# Side-chain swaps in a nanobody against a Bacillaceae DUF2564 family protein

The site on this DUF2564 family protein from Bacillaceae posed a problem of polarity. Its helices presented many acidic, amide and hydroxyl side chains around scattered hydrocarbon patches, so a binder had to cover nonpolar surface without stranding polar groups that water would otherwise satisfy. All structures and binding outcomes here were computed, and none was measured experimentally.

Target sequence: MYVLTNEENEVYTGYNDIQDLNMSIQSAQKIVGRATMSMDEEQLEGATQAVSEARSKLVDANANSTGFDNEFLQQSEKLLSQCEEQLNEAKQ

Starting nanobody (VHH): EVQLQASGGGLVQAGGSLRLSCAASRSISSFLDMGWYRQAPGKQRELVASISRGGFIYYPDSVKGRFAISRDNAENTVYLQMNSLKPEDTAVYYCNTADSDLRQFWGQGTQVTVSS

The two are predicted to dock like this:
């Protein structure tokens, strides 16, 4: 955890949230990929939870963004939207 | 370029319920997400519920099981049903959304006060 390195810490504390978001998206991608290949009901439910958690972190990151990280947030949105679409289609 | 109007706050006794509404000035079907935040005096703003365009819902542990977010695309409105209210839920509640360009839009707050 990158916890407080200088007097501008509120922005840099949000930096740890950005790192956490990136890891959550990567985890969601893996979990969705496995669940959609297996079509196992328990794995699909776990994928739903992982996607929901990643989405909440993206929502917070967007709300706290100063515009400095817009390119990262746009890519994060694209990746997470793809996960959501794949999962919704699999659960039909 | 979207305007959000939050309403439905008020004074309620502990254990009571309130339903907040967030009406948008244009179609909400194009938004990536809709969220409810709250802020009490002297505290940081915190997310209390969110719902994505695809229907993925999140609550933090502090409100899970007591709050329910929903959206009505035909009415361009997002709701927050708050049950089993506690004095620590006292805050100004704000709704928020992001469009496909990640531009953020915030409603004006609505006060919720829970008396013991």
């Amino acid at each position: 955890m990158y916890v407080l390195t200088n007097e501008e810490n509120e922005v840099y504390t949000g930096y740890n949230d950005i790192q956490d978001l990136n890891m959550s998206i990567q985890s969601a991608q893996k979990i969705v990929g496995r669940a959609t290949m297996s079509m196992d009901e328990e794995q699909l439910e776990g994928a739903t939870q992982a996607v929901s958690e990643a989405r909440s972190k993206l929502v917070d990151a967007n709300a706290n963004s100063t515009g400095f990280d817009n390119e990262f947030l746009q890519q994060s949105e694209k990746l997470l939207s793809q996960c959501e679409e794949q999962l919704n289609e699999a659960k039909q | 370029e979207v305007q959000l109007q939050a309403s439905g706050g008020g004074l309620v006794q502990a254990g009571g319920s309130l339903r907040l509404s967030c009406a948008a000035s244009r179609s909400i079907s194009s938004f990536l997400d809709m969220g409810w935040y709250r802020q009490a005096p002297g505290k940081q703003r915190e997310l209390v519920a969110s719902i994505s365009r695809g229907g993925f819902i999140y609550y933090p542990d502090s409100v899970k099981g007591r709050f329910a977010i929903s959206r009505d695309n035909a009415e361009n409105t997002v709701y927050l049903q708050m049950n089993s209210l506690k004095p620590e839920d006292t805050a100004v509640y704000y709704c928020n959304t992001a469009d496909s360009d990640l531009r953020q839009f915030w409603g004006q707050g609505t006060q919720v006060t829970v008396s013991s």

Numbering runs sequentially along each chain, without an antibody scheme. Swaps always refer to the binder, and each variant was built on the running best, initially the starting nanobody.

## F56L+L102A

Binder Phe56 (CDR2) lay against target Thr48, Val51, Glu84, Leu87 and Asn88, and binder Leu102 (CDR3) against target Asn62, Leu73, Gln74 and Glu77. Swapped in, F56L+L102A greatly impaired predicted binding. No reliable pose emerged, possibly because both broad contacts lost bulk.

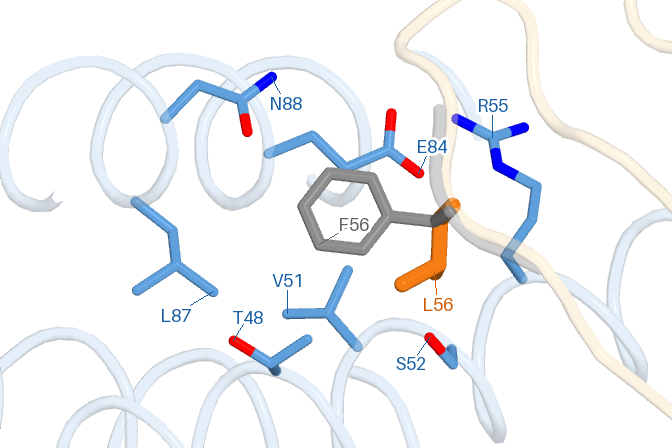
F56L overlaid on the earlier pose near target Val51 and Leu87, with the old side chain gray, the new one orange and target residues blue. Only one of the repeated predictions is pictured each time, with dashes for its possible hydrogen bonds; the description keeps to bonds found in a majority of the models.

## Y58P+L102W

Binder Tyr58 (CDR2) rested on target Ser56, and binder Leu102 on the patch around target Leu73. The double mutation severely compromised predicted affinity, leaving the binder's placement uncertain. Proline may have distorted the strand, or tryptophan may have been too bulky.

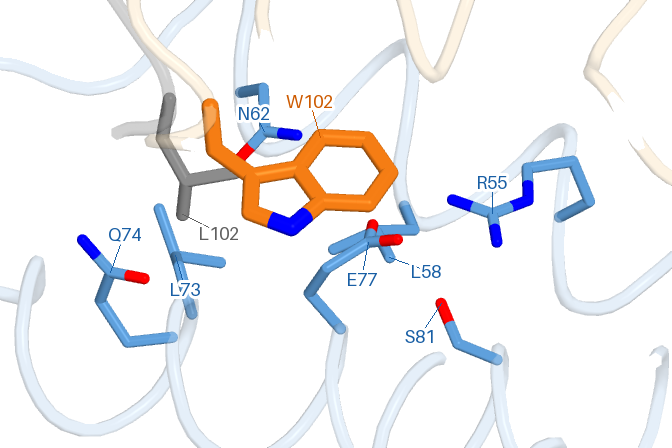
L102W overlaid on the earlier pose near target Asn62, Leu73, Gln74 and Glu77.

## L32Q+Y58M

Binder Leu32 (CDR1) touched target Glu77, while binder Tyr58 covered target Ser56. This variant was predicted to bind far more weakly than the running best and had no dependable pose. Added polarity at 32 or loss of the flat ring at 58 could have been responsible.

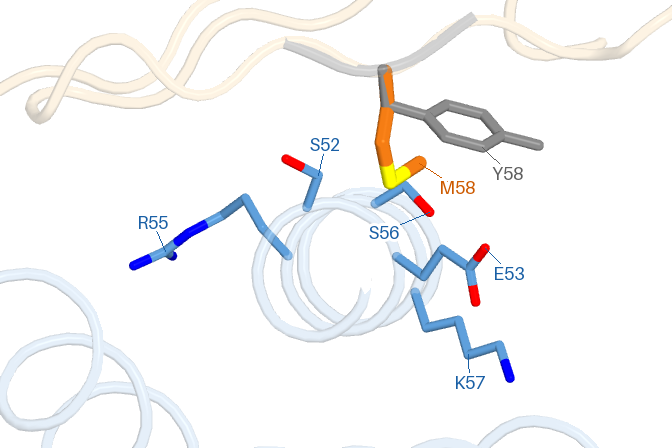
Y58M overlaid on the earlier pose near target Ser52, Glu53 and Ser56.

## F56I+Y58H

These swaps replaced the binder's rings over target Val51 and Leu87 (Phe56) and target Ser56 (Tyr58). The variant was a much weaker predicted binder, with no settled orientation. Both replacements were smaller and plausibly covered less of the helices.

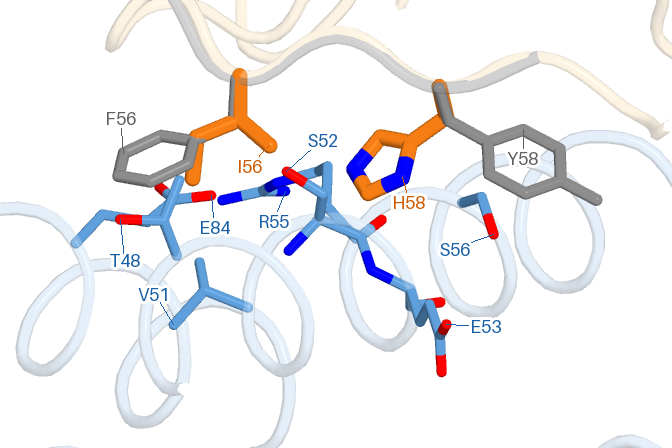
F56I+Y58H overlaid on the earlier pose near target Val51, Ser56 and Glu84.

## L32R+I57H

Binder Leu32 contacted target Glu77, and binder Ile57 (CDR2) only grazed target Ser52. The computed binding verdict was strongly unfavorable, and the complex could not be placed reliably. Arginine might have paired with Glu77, but no such benefit was apparent.

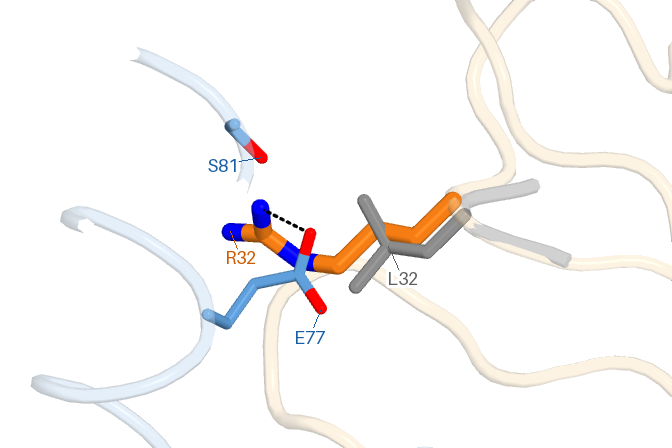
L32R near target Glu77 and Ser81.

## S50N+I57H

Binder Ser50 (CDR2) had no consistent target contact, and binder Ile57 only brushed target Ser52. Together, the changes sharply impaired predicted binding and left no trustworthy pose. Such sparse contacts did not explain the loss.

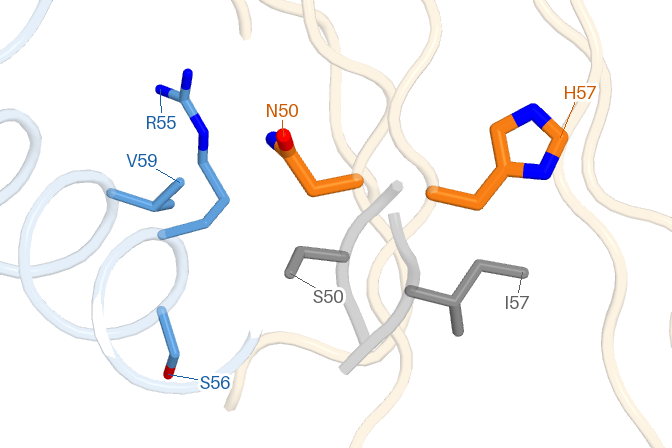
S50N+I57H near target Arg55, Ser56 and Val59.

## F56W+L102R

Binder Phe56 and Leu102 covered the patches around target Leu87 and Leu73, respectively. Mutating both greatly compromised modelled affinity, and the pose became uncertain. Tryptophan may have overfilled one patch, while arginine brought a charge to the other.

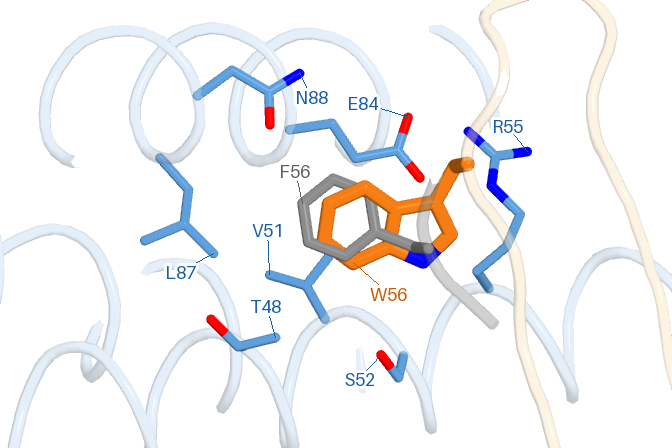
F56W near target Thr48, Val51, Glu84 and Leu87.

## F56I+Q104N

Binder Phe56 sat against target Val51 and Leu87, and binder Gln104 (CDR3) against target Asn62 and Ala63. This variant was expected to bind far more weakly than the running best, with no credible pose. Branched isoleucine may have been a poor substitute for a flat ring.

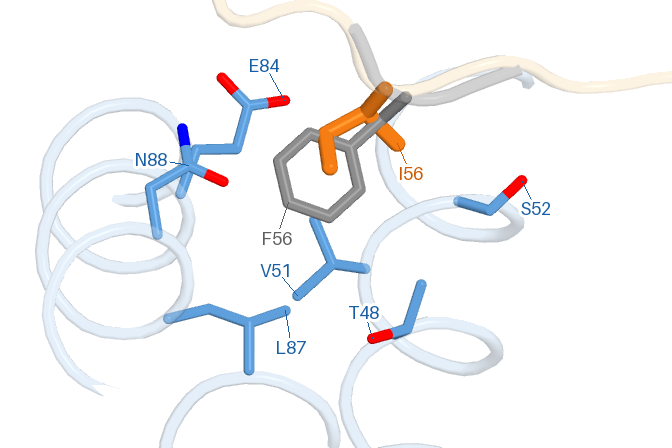
F56I near target Thr48, Val51, Leu87 and Asn88.

## L32E+S50P

Binder Leu32 touched target Glu77, whereas binder Ser50 made no lasting contact. The variant was a far weaker predicted binder, and its position was unresolved. Repulsion between glutamates or a proline-disrupted strand could each account for this.

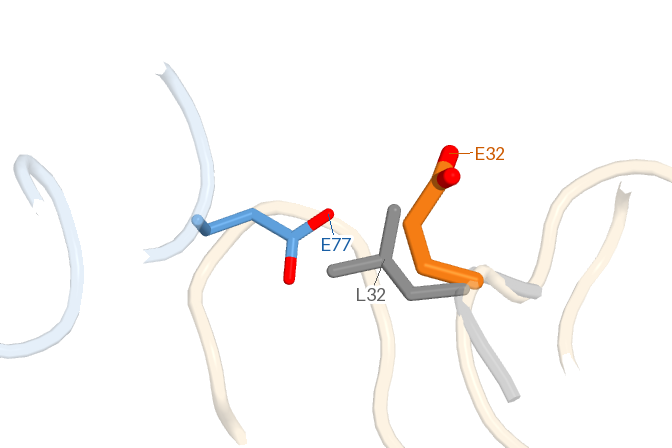
L32E overlaid on the earlier pose beside target Glu77.

## G54H+Q104N

Binder Gly54 (CDR2) made a backbone hydrogen bond to target Asn88, and binder Gln104 touched target Asn62 and Ala63. The predicted verdict was strongly favorable, and this variant became the running best.

Binder His54 kept that bond and added contact with target Glu84 and Glu85. Binder Asn104 hydrogen-bonded to the backbone of target Asn62, and the backbone of binder Leu102 also bonded to that residue. Histidine, a hydrogen-bond donor, probably suited the acidic surface, while the shorter amide may have seated CDR3 better. The two contributions could not be separated.

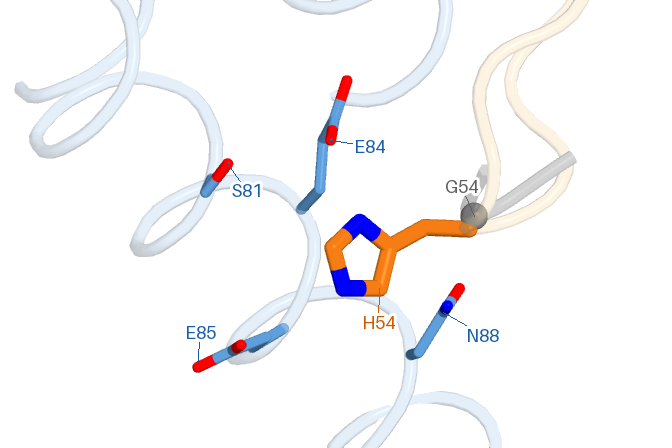
G54H near target Ser81, Glu84, Glu85 and Asn88.

## I57A+N96S

Binder Ile57 now made a backbone hydrogen bond to target Ser52, and binder Asn96 (CDR3) skimmed target Ala63. These swaps severely impaired predicted binding and gave no reliable pose. Alanine could have kept the backbone bond, so the contacts offered little explanation.

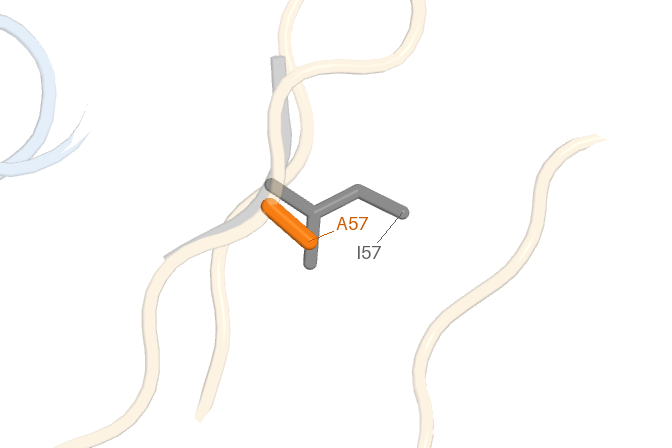
I57A, with no target residue close enough to be drawn.

## H54G+L102Y

Binder His54 lay against target Glu84 and Glu85, and binder Leu102 occupied the patch around target Leu73. The pair heavily compromised predicted affinity, leaving the orientation undetermined. Glycine removed the histidine ring, and tyrosine may have fitted the leucine site poorly.

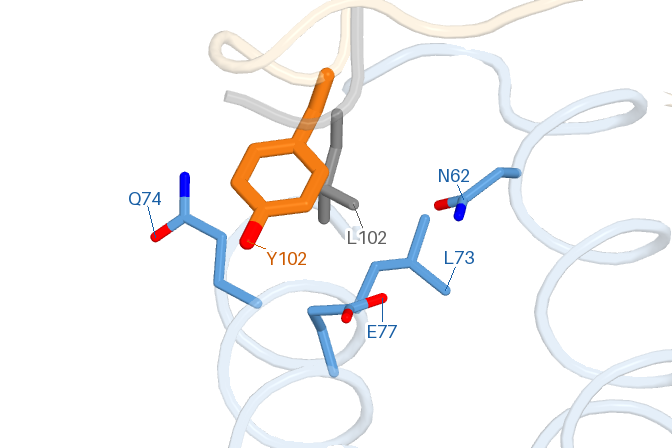
L102Y near target Asn62, Leu73, Gln74 and Glu77.

## H54G+D101S

Binder His54 contacted target Glu84, Glu85 and Asn88, while binder Asp101 (CDR3) had no persistent partner in the running best. This variant was predicted to bind more weakly. Binder Gly54 kept the Asn88 bond but lost both glutamates, and binder Ser101 only grazed target Asn70 and Gln74. This suggested a contribution from histidine, although the second swap prevented a clean test.

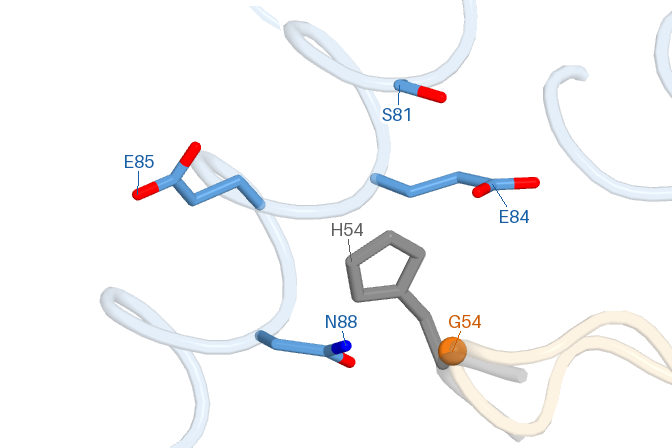
H54G near target Glu84, Glu85 and Asn88.

## F31L+Y58W

Binder Phe31 (CDR1) had no regular target contact, and binder Tyr58 rested on target Ser56. The variant was a much stronger predicted binder and became the running best.

Binder Leu31 stayed clear of the target, while binder Trp58 spanned target Ser52 and Ser56. Binder Asp33 gained a salt bridge with target Arg55, though it also approached the like-charged target Glu77, and binder Leu47 met target Val59. The broad indole probably covered these small serines well, but an indirect effect of F31L remained possible.

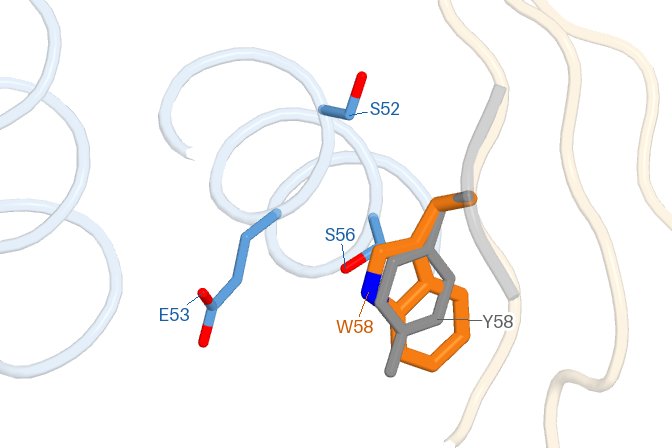
Y58W near target Ser52, Glu53 and Ser56.

## S50R+F56Y

Binder Ser50 lightly touched target Ser56, and binder Phe56 covered the patch around target Val51 and Leu87. The modelled verdict was strongly unfavorable.

Binder Tyr56 kept most of those contacts and hydrogen-bonded to the backbone of target Asn88. Binder Arg50 bonded to the backbone of target Ser52 but pressed against the positively charged target Arg55. The salt bridge from binder Asp33 and the contact between binder Leu47 and target Val59 disappeared. Repulsion and crowding plausibly outweighed the new hydrogen bonds.

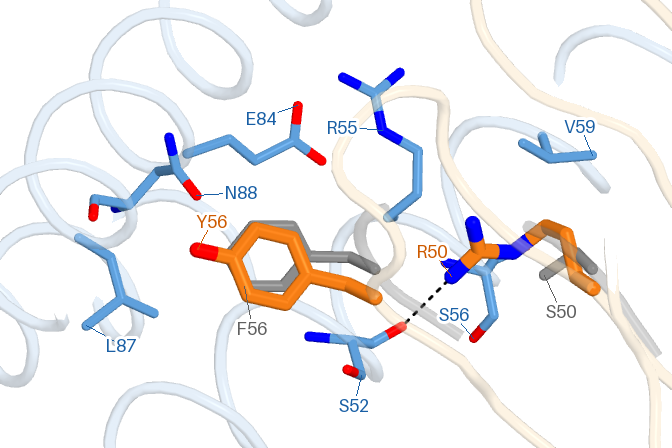
S50R+F56Y near target Ser52, Arg55, Val59 and Asn88.

## D33A+N104D

Binder Asp33 (CDR1) paired with target Arg55 and touched target Val59, while binder Asn104 bonded to the backbone of target Asn62. The changes greatly impaired predicted binding. The nanobody adopted a different pose, with its Ala33 against target Met37 and its Asp104 lacking a stable partner. Aspartate cannot donate the amide's hydrogen bond, which, along with the lost salt bridge, may have undermined the original pose.

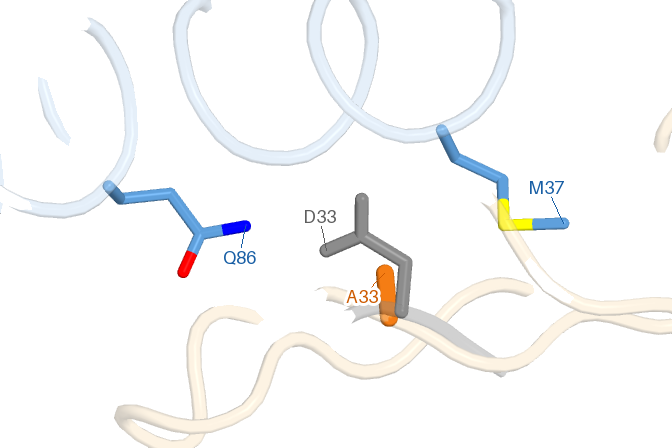
D33A, with the old binder overlaid on the new pose near target Met37 and Gln86.

## L32V+D33Y

Binder Leu32 touched target Glu77, and binder Asp33 sat on target Val59, attracted to target Arg55 but close to Glu77. The double mutation boosted predicted affinity and gave a new running best.

Binder Val32 kept the Glu77 contact. Binder Tyr33 lay on Val59 and hydrogen-bonded to target Asn62, while the backbone of binder Asp101 bonded to target Gln74. A neutral ring that relieved acid-acid repulsion apparently compensated for the salt bridge, though valine may also have helped.

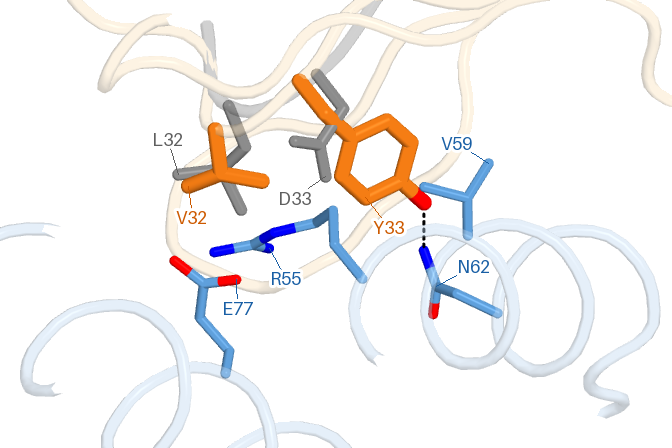
L32V+D33Y near target Arg55, Val59, Asn62 and Glu77.

## V32K+F56K

Binder Val32 contacted target Glu77, and binder Phe56 still covered target Val51 and Leu87. This variant was predicted to bind far more weakly than the running best and could not be positioned with confidence. Nearby glutamates apparently did not repay the exchange of hydrophobic side chains for lysines.

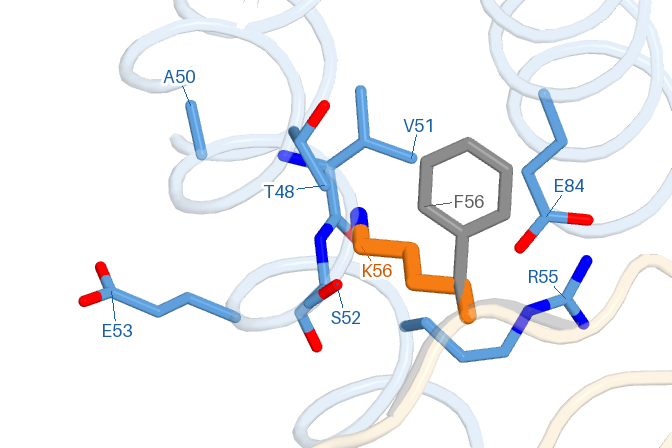
F56K overlaid on the earlier pose near target Val51, Arg55 and Glu84.

## The final design and the target's preferences

The best design overall carried F31L+L32V+D33Y+G54H+Y58W+Q104N. It was predicted to bind far more strongly than the start, through a confidently modelled interface.

Final sequence: EVQLQASGGGLVQAGGSLRLSCAASRSISSLVYMGWYRQAPGKQRELVASISRHGFIWYPDSVKGRFAISRDNAENTVYLQMNSLKPEDTAVYYCNTADSDLRNFWGQGTQVTVSS

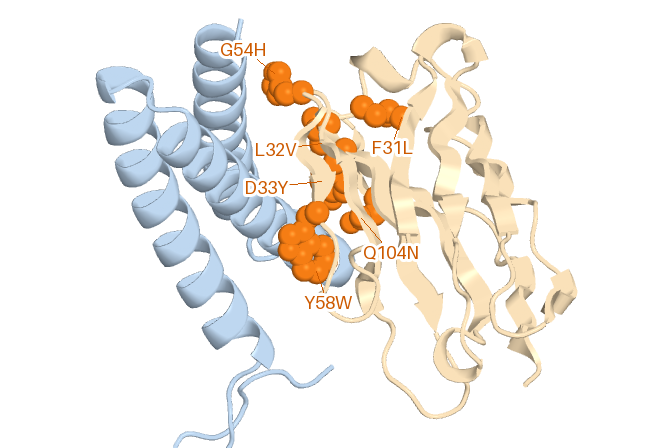
The whole final complex, with the target pale blue, the binder pale orange and side chains that differ from the start as orange spheres.

The predictions favored two hydrophobic anchors on the binder: Phe56 over target Val51 and Leu87, and Leu102 over target Leu73. Every variant replacing either fared much worse, although each also carried a second swap.

Around these anchors, they favored binder side chains that added coverage or donated hydrogen bonds. His54 ended up bonded to target Glu84 and Glu85, Trp58 lay across target Ser52, Glu53 and Ser56, Tyr33 bridged target Val59 and Asn62, and Asn104 engaged the Asn62 backbone. Binder position 32 suited an aliphatic residue. The unchanged framework also contributed, with binder Tyr37 and Arg45 hydrogen-bonding to target Asp60 and Asn64, respectively, and binder Leu47 and Trp106 covering target Val59 and Ala63.

With the same caution about paired swaps, the predictions disfavored polar or charged residues at binder position 32, replacement of Ser50 or Ile57, smaller side chains at 58 and an acid at 104. Despite the site's many acids, no variant that added lysine or arginine improved predicted binding.